Changing a Nanobody Against the Phosphatase SSU72, One Candidate at a Time

The target was an arthropod SSU72, the RNA polymerase II subunit A C-terminal domain phosphatase, an enzyme that removes phosphates from the polymerase's tail. The sequence used may be one domain of it.

Target sequence: MMCDLKVAVVCSSNQNRSMEAHAFLGKKGFKVRSFGSGNQVKLPGPAPDKPNVYDFSISYEQMYQDLLSKDKALYTQNGLLHMLDRNRRIKSHPERFQSCYESFDVIFTVEERVYDQVVEELATRFQ

The binder was a nanobody, a single antibody domain that usually meets its target through three loops, CDR1 to CDR3. Residues are numbered sequentially along each chain.

Starting design: QVQLQESGGGLVQAGGSLRLSCAASGGTISDKDVGWFRQAPGKEREFVAASLWEFDFAYYADSVRGRFTISRDNAKNTVYLEMNSLKPEDTAVYYCAALKGDFFSGDTDESYGFWGQGTQVTVSS

Backbone model:
């Protein structure tokens, strides 16, 4: 019964919150997929105005190696390398919700802005 | 709606320490990015530190890096600013603020929408 539902979990970049939920729900036996709704993947950098920006086609492995080469100490201490290592064990790269046309029974969004982006996308599909 | 209350300010000698608290009510703060700002008399409000909830990451202004530490206690719905090696130029009213939108989106020019009343920090020589 619980495992019959196709579940999507959506955050902005498909990095931390949606991947944590993906791992958790997957362990519980749910048919889960995870996505980002943003235009690009944005990860914290050395300053608030200097994020690390990637296209959704870039793999978690490539992001891992990029951050490792940029500043191993920083990205070890702030947990991003650990997060990316967890992510690459689940799937190869982040996925954009707007690029996936599967139907889901339940879509969880992590915040109001993500909800708005998902609703906008679904509205364009059914018009 | 989230309401923020700063506390822990006061008068301290140069070289001393204070810990500011930003307690939230009317909503959860543990799922929000939180910033500390300060404003000295006759000066513009300036950024001090920020804590990002999604990535568990912190940013600091250059003037406070190595001396100030931002932290969270989710059980108490509170964010802290631990201030060490205080200098007279740290004298200001300190405000905490919670982010209304996505920190990195670049399309939220009013990023901090929930502000506290402020707490005075005075560092004497």
């Amino acid at each position: 019964m619980m495992c019959d539902l196709k579940v999507a979990v959506v955050c902005s970049s498909n990095q931390n919150r949606s991947m944590e939920a993906h791992a958790f729900l997957g362990k519980k036996g749910f048919k889960v997929r995870s996505f980002g709704s943003g235009n690009q993947v944005k990860l914290p950098g050395p300053a608030p105005d200097k994020p690390n920006v990637y296209d959704f086609s870039i793999s978690y492995e490539q992001m891992y190696q990029d951050l490792l080469s940029k500043d191993k100490a920083l990205y070890t201490q702030n947990g991003l390398l650990h997060m990316l290592d967890r992510n690459r064990r689940i799937k190869s790269h982040p996925e954009r919700f707007q690029s996936c046309y599967e139907s889901f029974d339940v879509i969880f969004t992590v915040e109001e802005r993500v909800y708005d982006q998902v609703v906008e996308e679904l509205a364009t599909r059914f018009q | 709606q989230v309401q923020l209350q700063e506390s822990g300010g006061g008068l301290v000698q140069a070289g001393g320490s204070l810990r500011l608290s930003c307690a939230a009510s009317g909503g959860t703060i543990s799922d929000k990015d939180v910033g500390w700002f300060r404003q000295a008399p006759g000066k513009e409000r300036e950024f001090v530190a920020a804590s990002l909830w999604e990535f568990d990451f912190a940013y600091y202004a250059d003037s406070v890096r190595g001396r100030f530490t931002i932290s969270r206690d989710n059980a108490k719905n509170t964010v802290y600013l631990e201030m060490n090696s205080l200098k007279p130029e740290d004298t200001a009213v300190y405000y905490c603020a919670a982010l209304k939108g996505d920190f990195f989106s670049g399309d939220t020019d009013e990023s901090y929408g929930f502000w506290g009343q402020g707490t005075q920090v005075t560092v004497s020589s």

Every structure and every outcome below came from computation; nothing was measured at the bench.

In its modelled pose, the starting design leaned on a proline-rich target loop, P44 to P51, and on nearby helices. From CDR2, L52, F55 and F57 met the target's P44, and F55 also reached N16, L43, L80 and M83. W53 and E54 lay against R17. The side chain of Y59 hydrogen-bonded to the backbone of G45. From CDR3, F103 touched P48, F104 covered K42, P44 and P51, and D102 formed a salt bridge with R113 despite the like charge of E111 nearby.

1. The first candidate carried F55L/Y59L/S105I, two changes in CDR2 and one in CDR3. It was inferior by the score, and the starting design remained the working design. F55 had filled a pocket-like patch of N16, L43, P44, L80 and M83, Y59 had bonded to G45, and S105 had only grazed K42. The model offered no trustworthy placement for the replacements. One likely factor is that leucine cannot make the side-chain hydrogen bond that Y59 made, but the three changes were not separated.

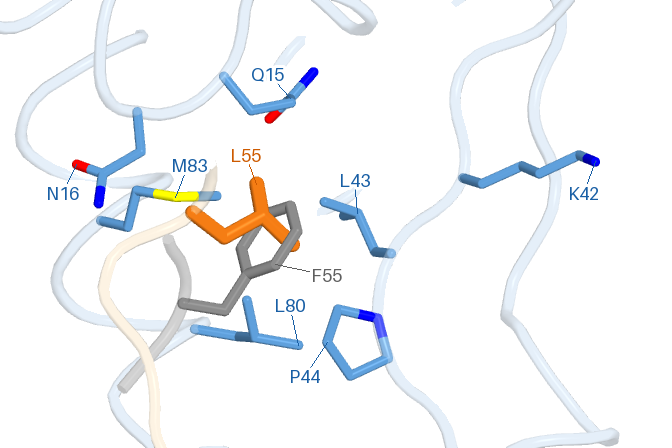
F55L, with the old side chain in gray, the new one in orange and target residues including N16, L43, P44, L80 and M83 in blue. Throughout, dashed lines are the polar contacts of just the one model drawn; some don't hold up in repeat predictions, and the text doesn't count them.

2. The next candidate carried G106V/D107N, neighbouring changes in CDR3. It was superior by the score and became the working design. G106 had made no lasting contact and D107 had only brushed R113. In the new model, V106 lay against the target's P48 and shared a backbone-to-backbone hydrogen bond with it, while N107 also rested on P48. Elsewhere, D56 gained a salt bridge with R17, and S105 met D49. Valine's added nonpolar bulk probably suited the proline, though the pair was tested only together.

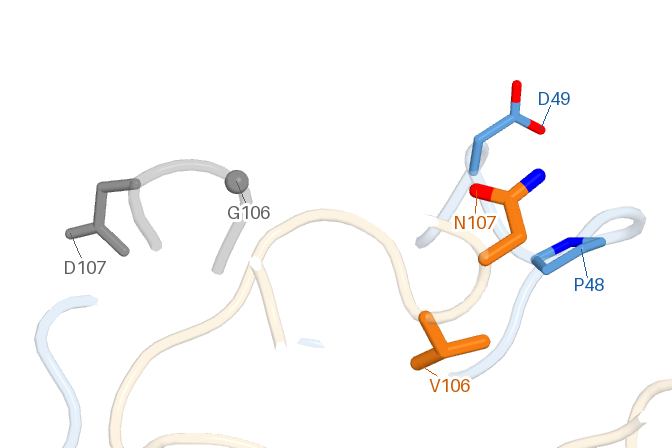
G106V and D107N near the target's P48 and D49, with the old binder laid onto the new pose.

3. This candidate paired K32N in CDR1 with Y59V in CDR2. The modelled interface deteriorated greatly, so the working design stood. There, K32 had formed a salt bridge with the target's E112, and Y59 had bonded to the backbone of G45 while touching A47 and P48. Neither replacement could be placed with confidence. Asparagine has no charge to offer E112 and valine no side-chain hydrogen bond to offer G45, so either loss may have contributed.

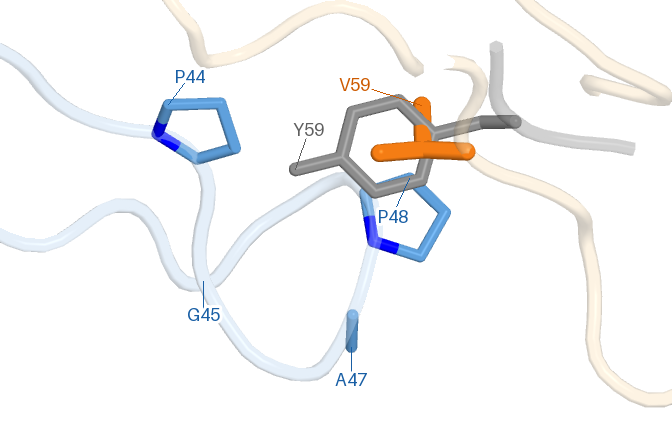
Y59V beside the target's P44, G45, A47 and P48.

4. Two CDR3 changes, F104W/S111A, made up the next candidate. It came out level with the working design, which was kept. F104 had made only light contact with K42, P48 and P51. W104 settled against P51 and V53, and its side chain hydrogen-bonded to the backbone of D49. Y59 gained a bond to the backbone of A47, but E54 no longer rested on R17. Position 111 faced no target residue before or after. The gains and the loss may have offset each other.

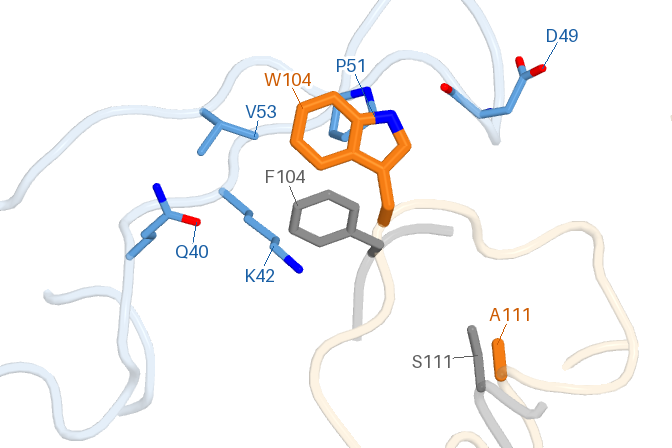
F104W and S111A, with the target's Q40, K42, D49, P51 and V53.

5. The next candidate carried F55Q in CDR2 and N107F in CDR3. By the score it was far inferior, and the working design was unchanged. F55 had been seated among N16, L43, P44, L80 and M83, and N107 had rested on P48; the model gave no reliable position for either new side chain. Polar glutamine is probably a poor match for a largely nonpolar patch, although N107F may share the blame.

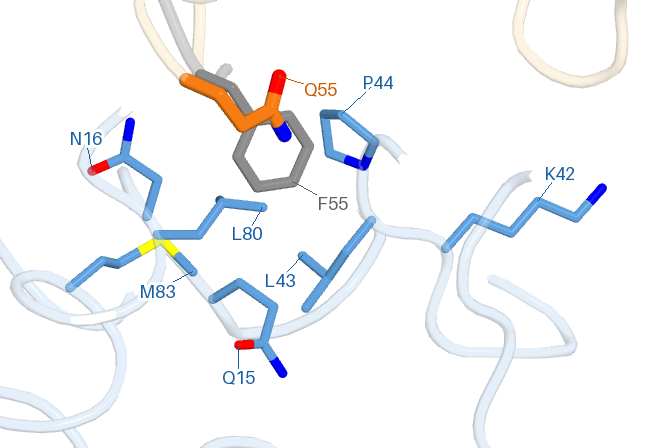
F55Q among target residues including N16, L43, P44, L80 and M83.

6. W53R in CDR2 was joined by T108K in CDR3. The candidate matched the working design by the score and was not carried forward. W53 had covered the target's R17 and V110, with its backbone hydrogen-bonded to R17. R53 instead sat near R17, positive beside positive. D56 lost its salt bridge with R17 and D102 lost one with K42, while F104 gained contact with P51. Position 108 touched nothing in either model. The listed contacts do not explain why so much loss cost so little.

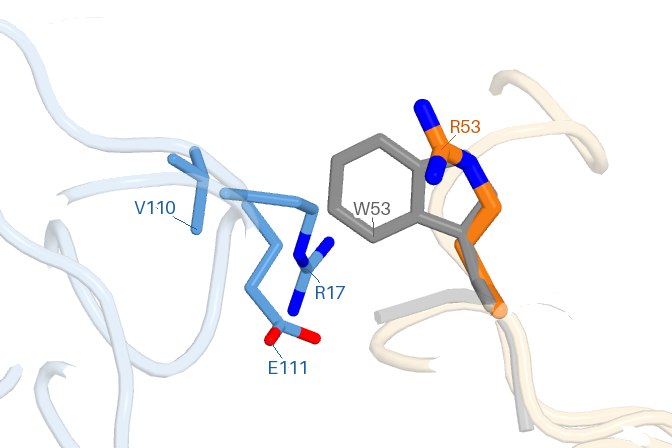
W53R near the target's R17, V110 and E111.

7. The next candidate combined K32Y in CDR1, W53R in CDR2 and F104W in CDR3. The modelled interface improved greatly, and this became the working design. Y32 gave up the salt bridge K32 had made with E112, but K100 now formed one with that same residue. R53 still sat near the like charges of R17 and R113, yet it also formed a salt bridge with E111, as opposite charges can. W104 covered K42 and P51. E54 gained a salt bridge with R17 while losing its contacts with N16, and D102 paired with R113 as D56 let go of R17. W53R and F104W had each been level in other company, so the gain cannot be assigned to any one change.

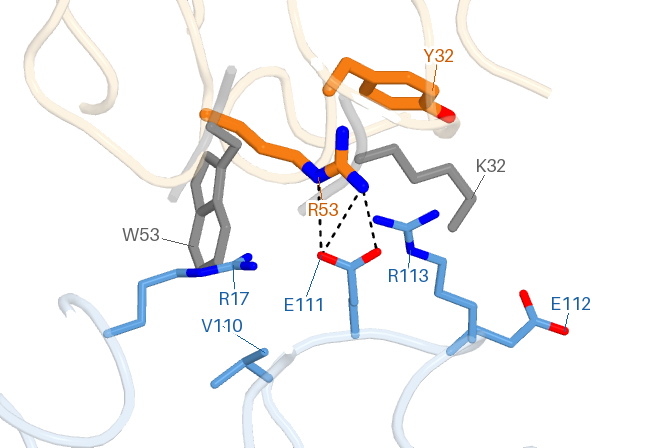
W53R and K32Y near the target's R17, V110, E111, E112 and R113.

8. Y59I in CDR2 and W104N in CDR3 formed the next candidate. It was far inferior by the score, leaving the working design in place. Y59 had bonded to the backbone of G45 and touched A47 and P48; W104 had covered K42 and P51. Neither new residue had a dependable place in the model. Both changes removed an aromatic ring, which may have cost contact with the proline-rich loop.

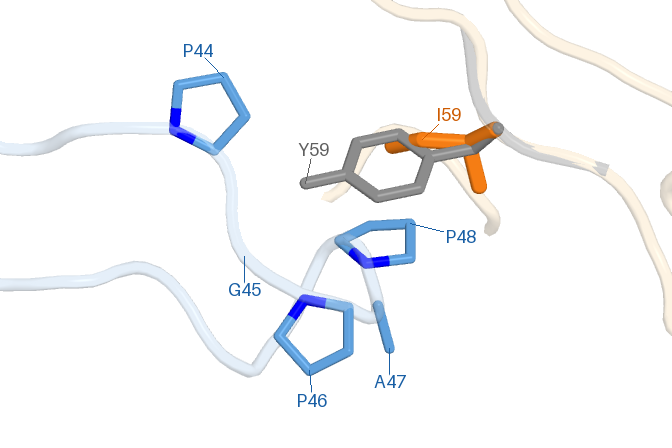
Y59I beside the target's P44, G45, P46, A47 and P48, laid onto the working design's pose.

9. This candidate carried L52R/F57H in CDR2 and G101A in CDR3. The modelled interface became much worse, and the working design was retained. L52 had met P44, F57 had met P44 and N78, and G101 had skimmed R113. No credible pose emerged for the replacements. Arginine probably fitted poorly where leucine had made a nonpolar contact with proline, but the other two changes cannot be excluded.

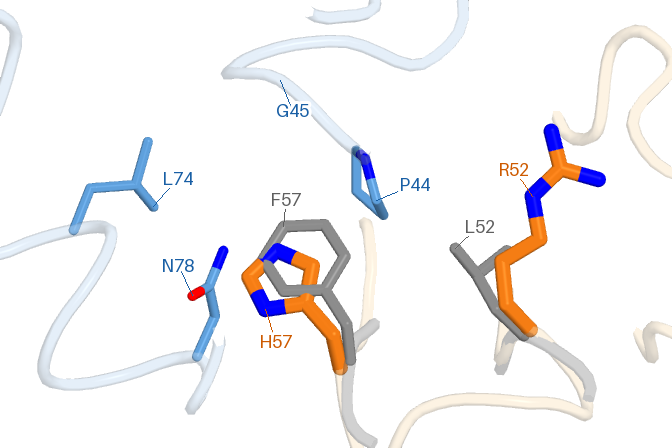
F57H and L52R near the target's P44, G45, L74 and N78, laid onto the working design's pose.

10. E54G in CDR2 was combined with D102R/F103L in CDR3. The result was far inferior by the score, and nothing was carried forward. E54 had formed a salt bridge with R17, D102 had formed one with R113, and F103 had covered K42, L43, P44 and P51. The new contacts could not be modelled with confidence. D102R set a positive charge opposite the target's positive R113, a likely source of repulsion among three possible causes.

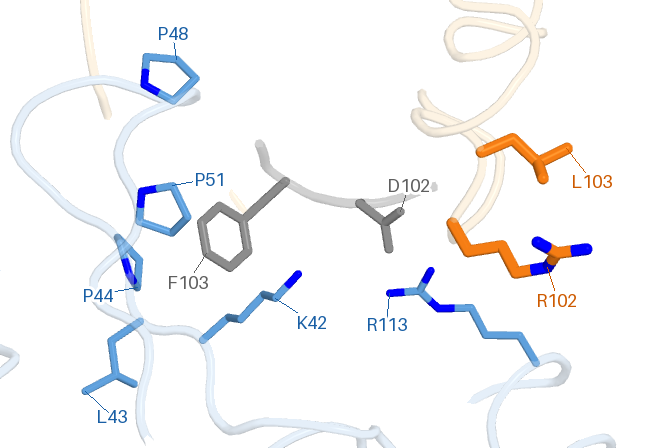
F103L and D102R near target residues including K42, L43, P44, P51 and R113, laid onto the working design's pose.

11. The next candidate carried D56H/Y59I in CDR2 and N107V in CDR3. Its modelled interface deteriorated greatly, so the working design stayed. D56 had only grazed N16, whereas Y59 had held the backbone of G45 and N107 had rested on P48. The model could not settle the three new side chains. Isoleucine cannot replace tyrosine's side-chain hydrogen bond, which may be part of the reason.

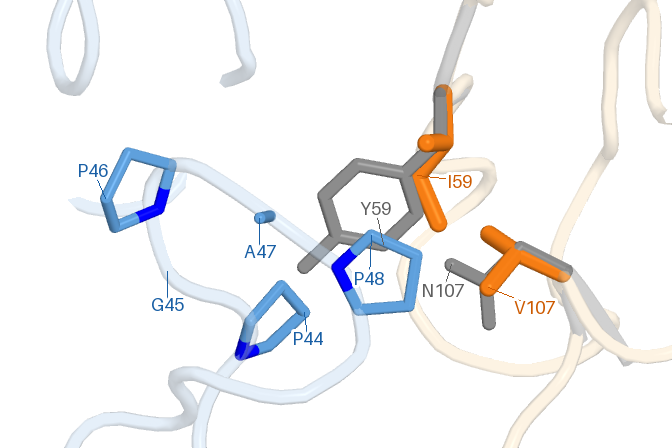
Y59I and N107V beside the target's P44, G45, P46, A47 and P48, laid onto the working design's pose.

12. Two CDR2 changes, F55I/Y59W, came next. The candidate was far inferior by the score, and the working design remained. Here the new contacts could be read. I55 kept N16, P44 and L80 but lost L43 and M83, perhaps because it is smaller than phenylalanine. W59 kept the side-chain bond to the backbone of G45 and touched P44, A47 and P48. E54 regained N16, while K100 lost its salt bridge with E112. These shifts seem modest beside so large a predicted loss, and they do not fully explain it.

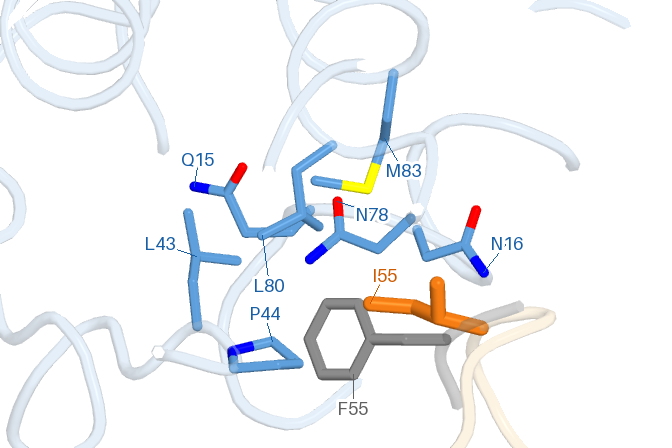
F55I among target residues including N16, L43, P44, L80 and M83.

13. S105R and G113A, both in CDR3, made up this candidate. It was inferior by the score, and the working design was kept. S105 had made no lasting contact; R105 only skimmed P48 and D49. Position 113 touched nothing before or after, and E54 gained contact with N16. No listed contact was lost, so the contacts leave the decline unexplained.

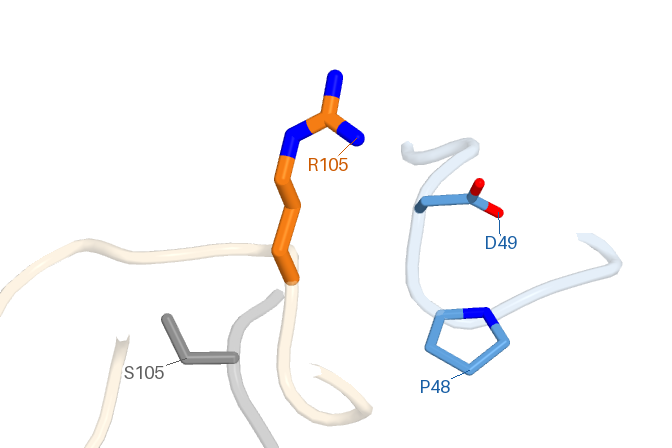
S105R near the target's P48 and D49.

14. This candidate carried L52R/E54M in CDR2 and D102A in CDR3. The modelled interface was far poorer, and the working design did not change. L52 had met P44, while E54 and D102 had formed salt bridges with R17 and R113. None of the replacements had a convincing pose. Methionine and alanine carry no charge, so neither could restore those pairings, which is one plausible reason for the loss.

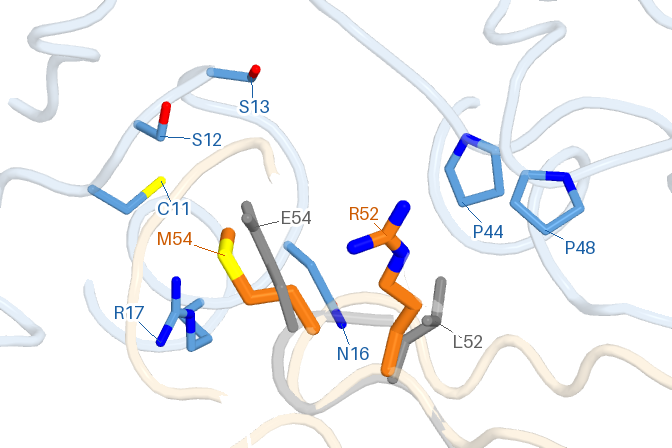
E54M and L52R near target residues including N16, R17, P44 and P48, laid onto the working design's pose.

15. The next candidate joined F55L in CDR2 to K100R/F103I in CDR3. It fell far below the working design by the score and was set aside. F55 had filled the N16, L43, P44, L80 and M83 patch, F103 had covered K42, L43, P44 and P51, and K100 had paired with E112. The model placed none of the new side chains reliably. K100R preserved the positive charge, so the loss of two aromatic rings is perhaps the likelier cause.

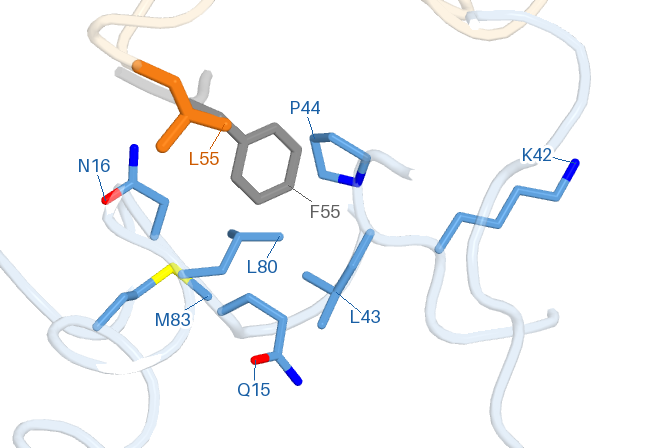
F55L among target residues including N16, L43, P44, L80 and M83.

16. K100E/G101F/N107R, all in CDR3, formed this candidate. The modelled interface worsened greatly, and the working design was retained. K100 had formed a salt bridge with E112, G101 had passed close to R113, and N107 had rested on P48. No new contact could be trusted. K100E would place negative charge against the target's negative E112, a probable handicap, though the other changes were not tested apart.

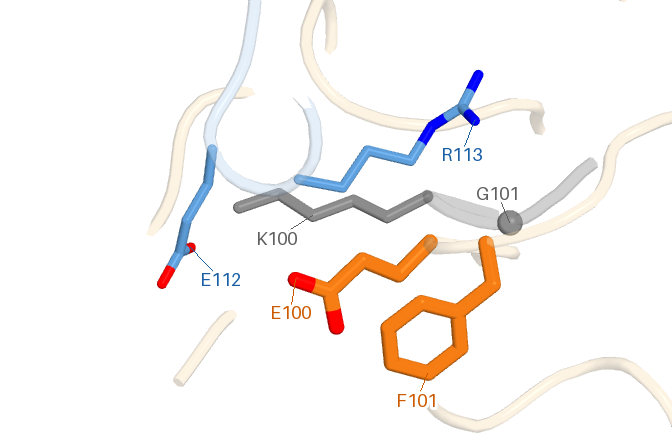
K100E and G101F near the target's E112 and R113.

17. The next candidate carried F55I/Y59S, both in CDR2. It was far inferior by the score, and the working design held. F55 had occupied its patch from N16 to M83, and Y59 had bonded to the backbone of G45 while touching A47 and P48. Neither replacement was confidently posed. Serine keeps a hydroxyl group but is much smaller than tyrosine, so lost bulk may have mattered here.

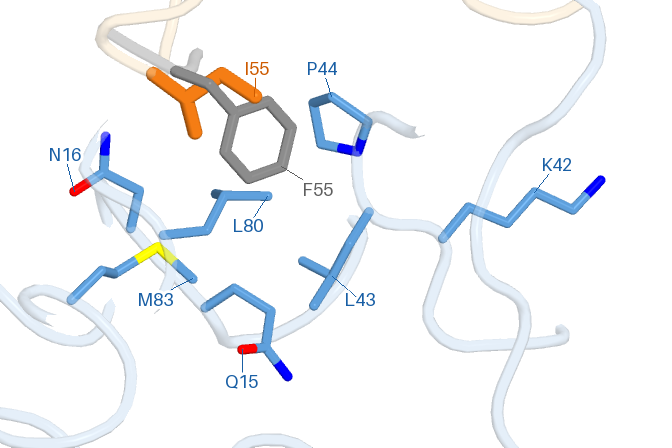
F55I among target residues including N16, L43, P44, L80 and M83, laid onto the working design's pose.

18. L52F/F57I in CDR2 came with F103L in CDR3. This candidate was inferior by the score, and the working design was not replaced. F52 only grazed P48 where L52 had met P44. I57 kept P44 and N78 and added L80. L103, however, lost every lasting contact F103 had made with K42, L43, P44 and P51, perhaps because leucine is smaller. W104 gained L43 and P44, and D102 touched R113 without the former salt bridge.

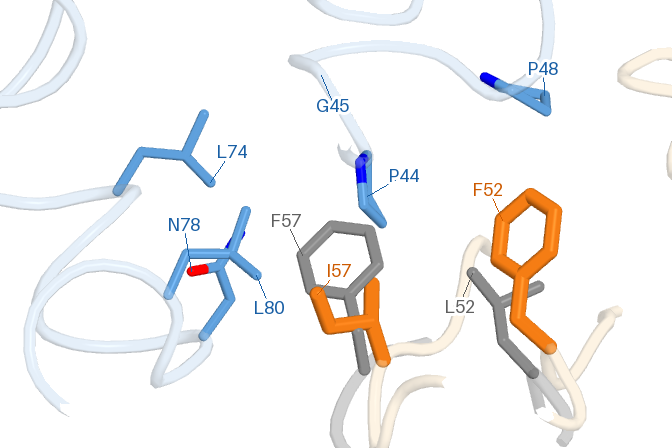
F57I and L52F near target residues including P44, P48, N78 and L80.

The overall best was the candidate from paragraph 7, which combined G106V/D107N with K32Y/W53R/F104W. By the score it was far superior to the starting design, and its modelled interface carried moderate confidence.

Final design: QVQLQESGGGLVQAGGSLRLSCAASGGTISDYDVGWFRQAPGKEREFVAASLREFDFAYYADSVRGRFTISRDNAKNTVYLEMNSLKPEDTAVYYCAALKGDFWSVNTDESYGFWGQGTQVTVSS

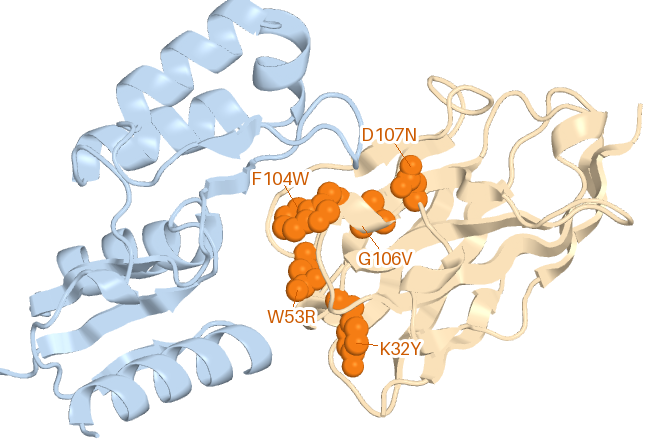
The whole final complex, with the target in pale blue, the binder in pale orange and the side chains that differ from the start as orange spheres.

What this target wants from a binder, as far as the predictions show, is aromatic and nonpolar surface against its proline-rich loop, framed by well-matched charges. They favor phenylalanine at 55, against N16, L43, P44, L80 and M83: every candidate with leucine, isoleucine or glutamine there fared worse. They favor tyrosine at 59, which joins a hydrogen bond to G45 with contact along the loop. Even tryptophan, which kept that bond, came in a losing candidate. Changes at these two positions always had company, so the size of each effect is uncertain.

Phenylalanine at 103 and an aromatic residue at 104 are favored over K42 and P51, with tryptophan at 104 in the best design. Leucine at 52 and phenylalanine at 57 suit P44, although isoleucine at 57 kept its contacts. Valine at 106 and asparagine at 107 suit P48.

Charge should answer charge. The predictions favor negative residues at 54 and 102, facing the target's R17 and R113, and positive ones at 53 and 100, facing E111 and E112. The arginine at 53 is the less certain choice, since it also lies near positive charges and was level in one test. The advice, then, is to avoid reversing or removing these charges, putting arginine at 52, or shrinking the aromatic residues at 55, 59 and 103. Because most changes were tested in groups, single changes would be the clearest next test.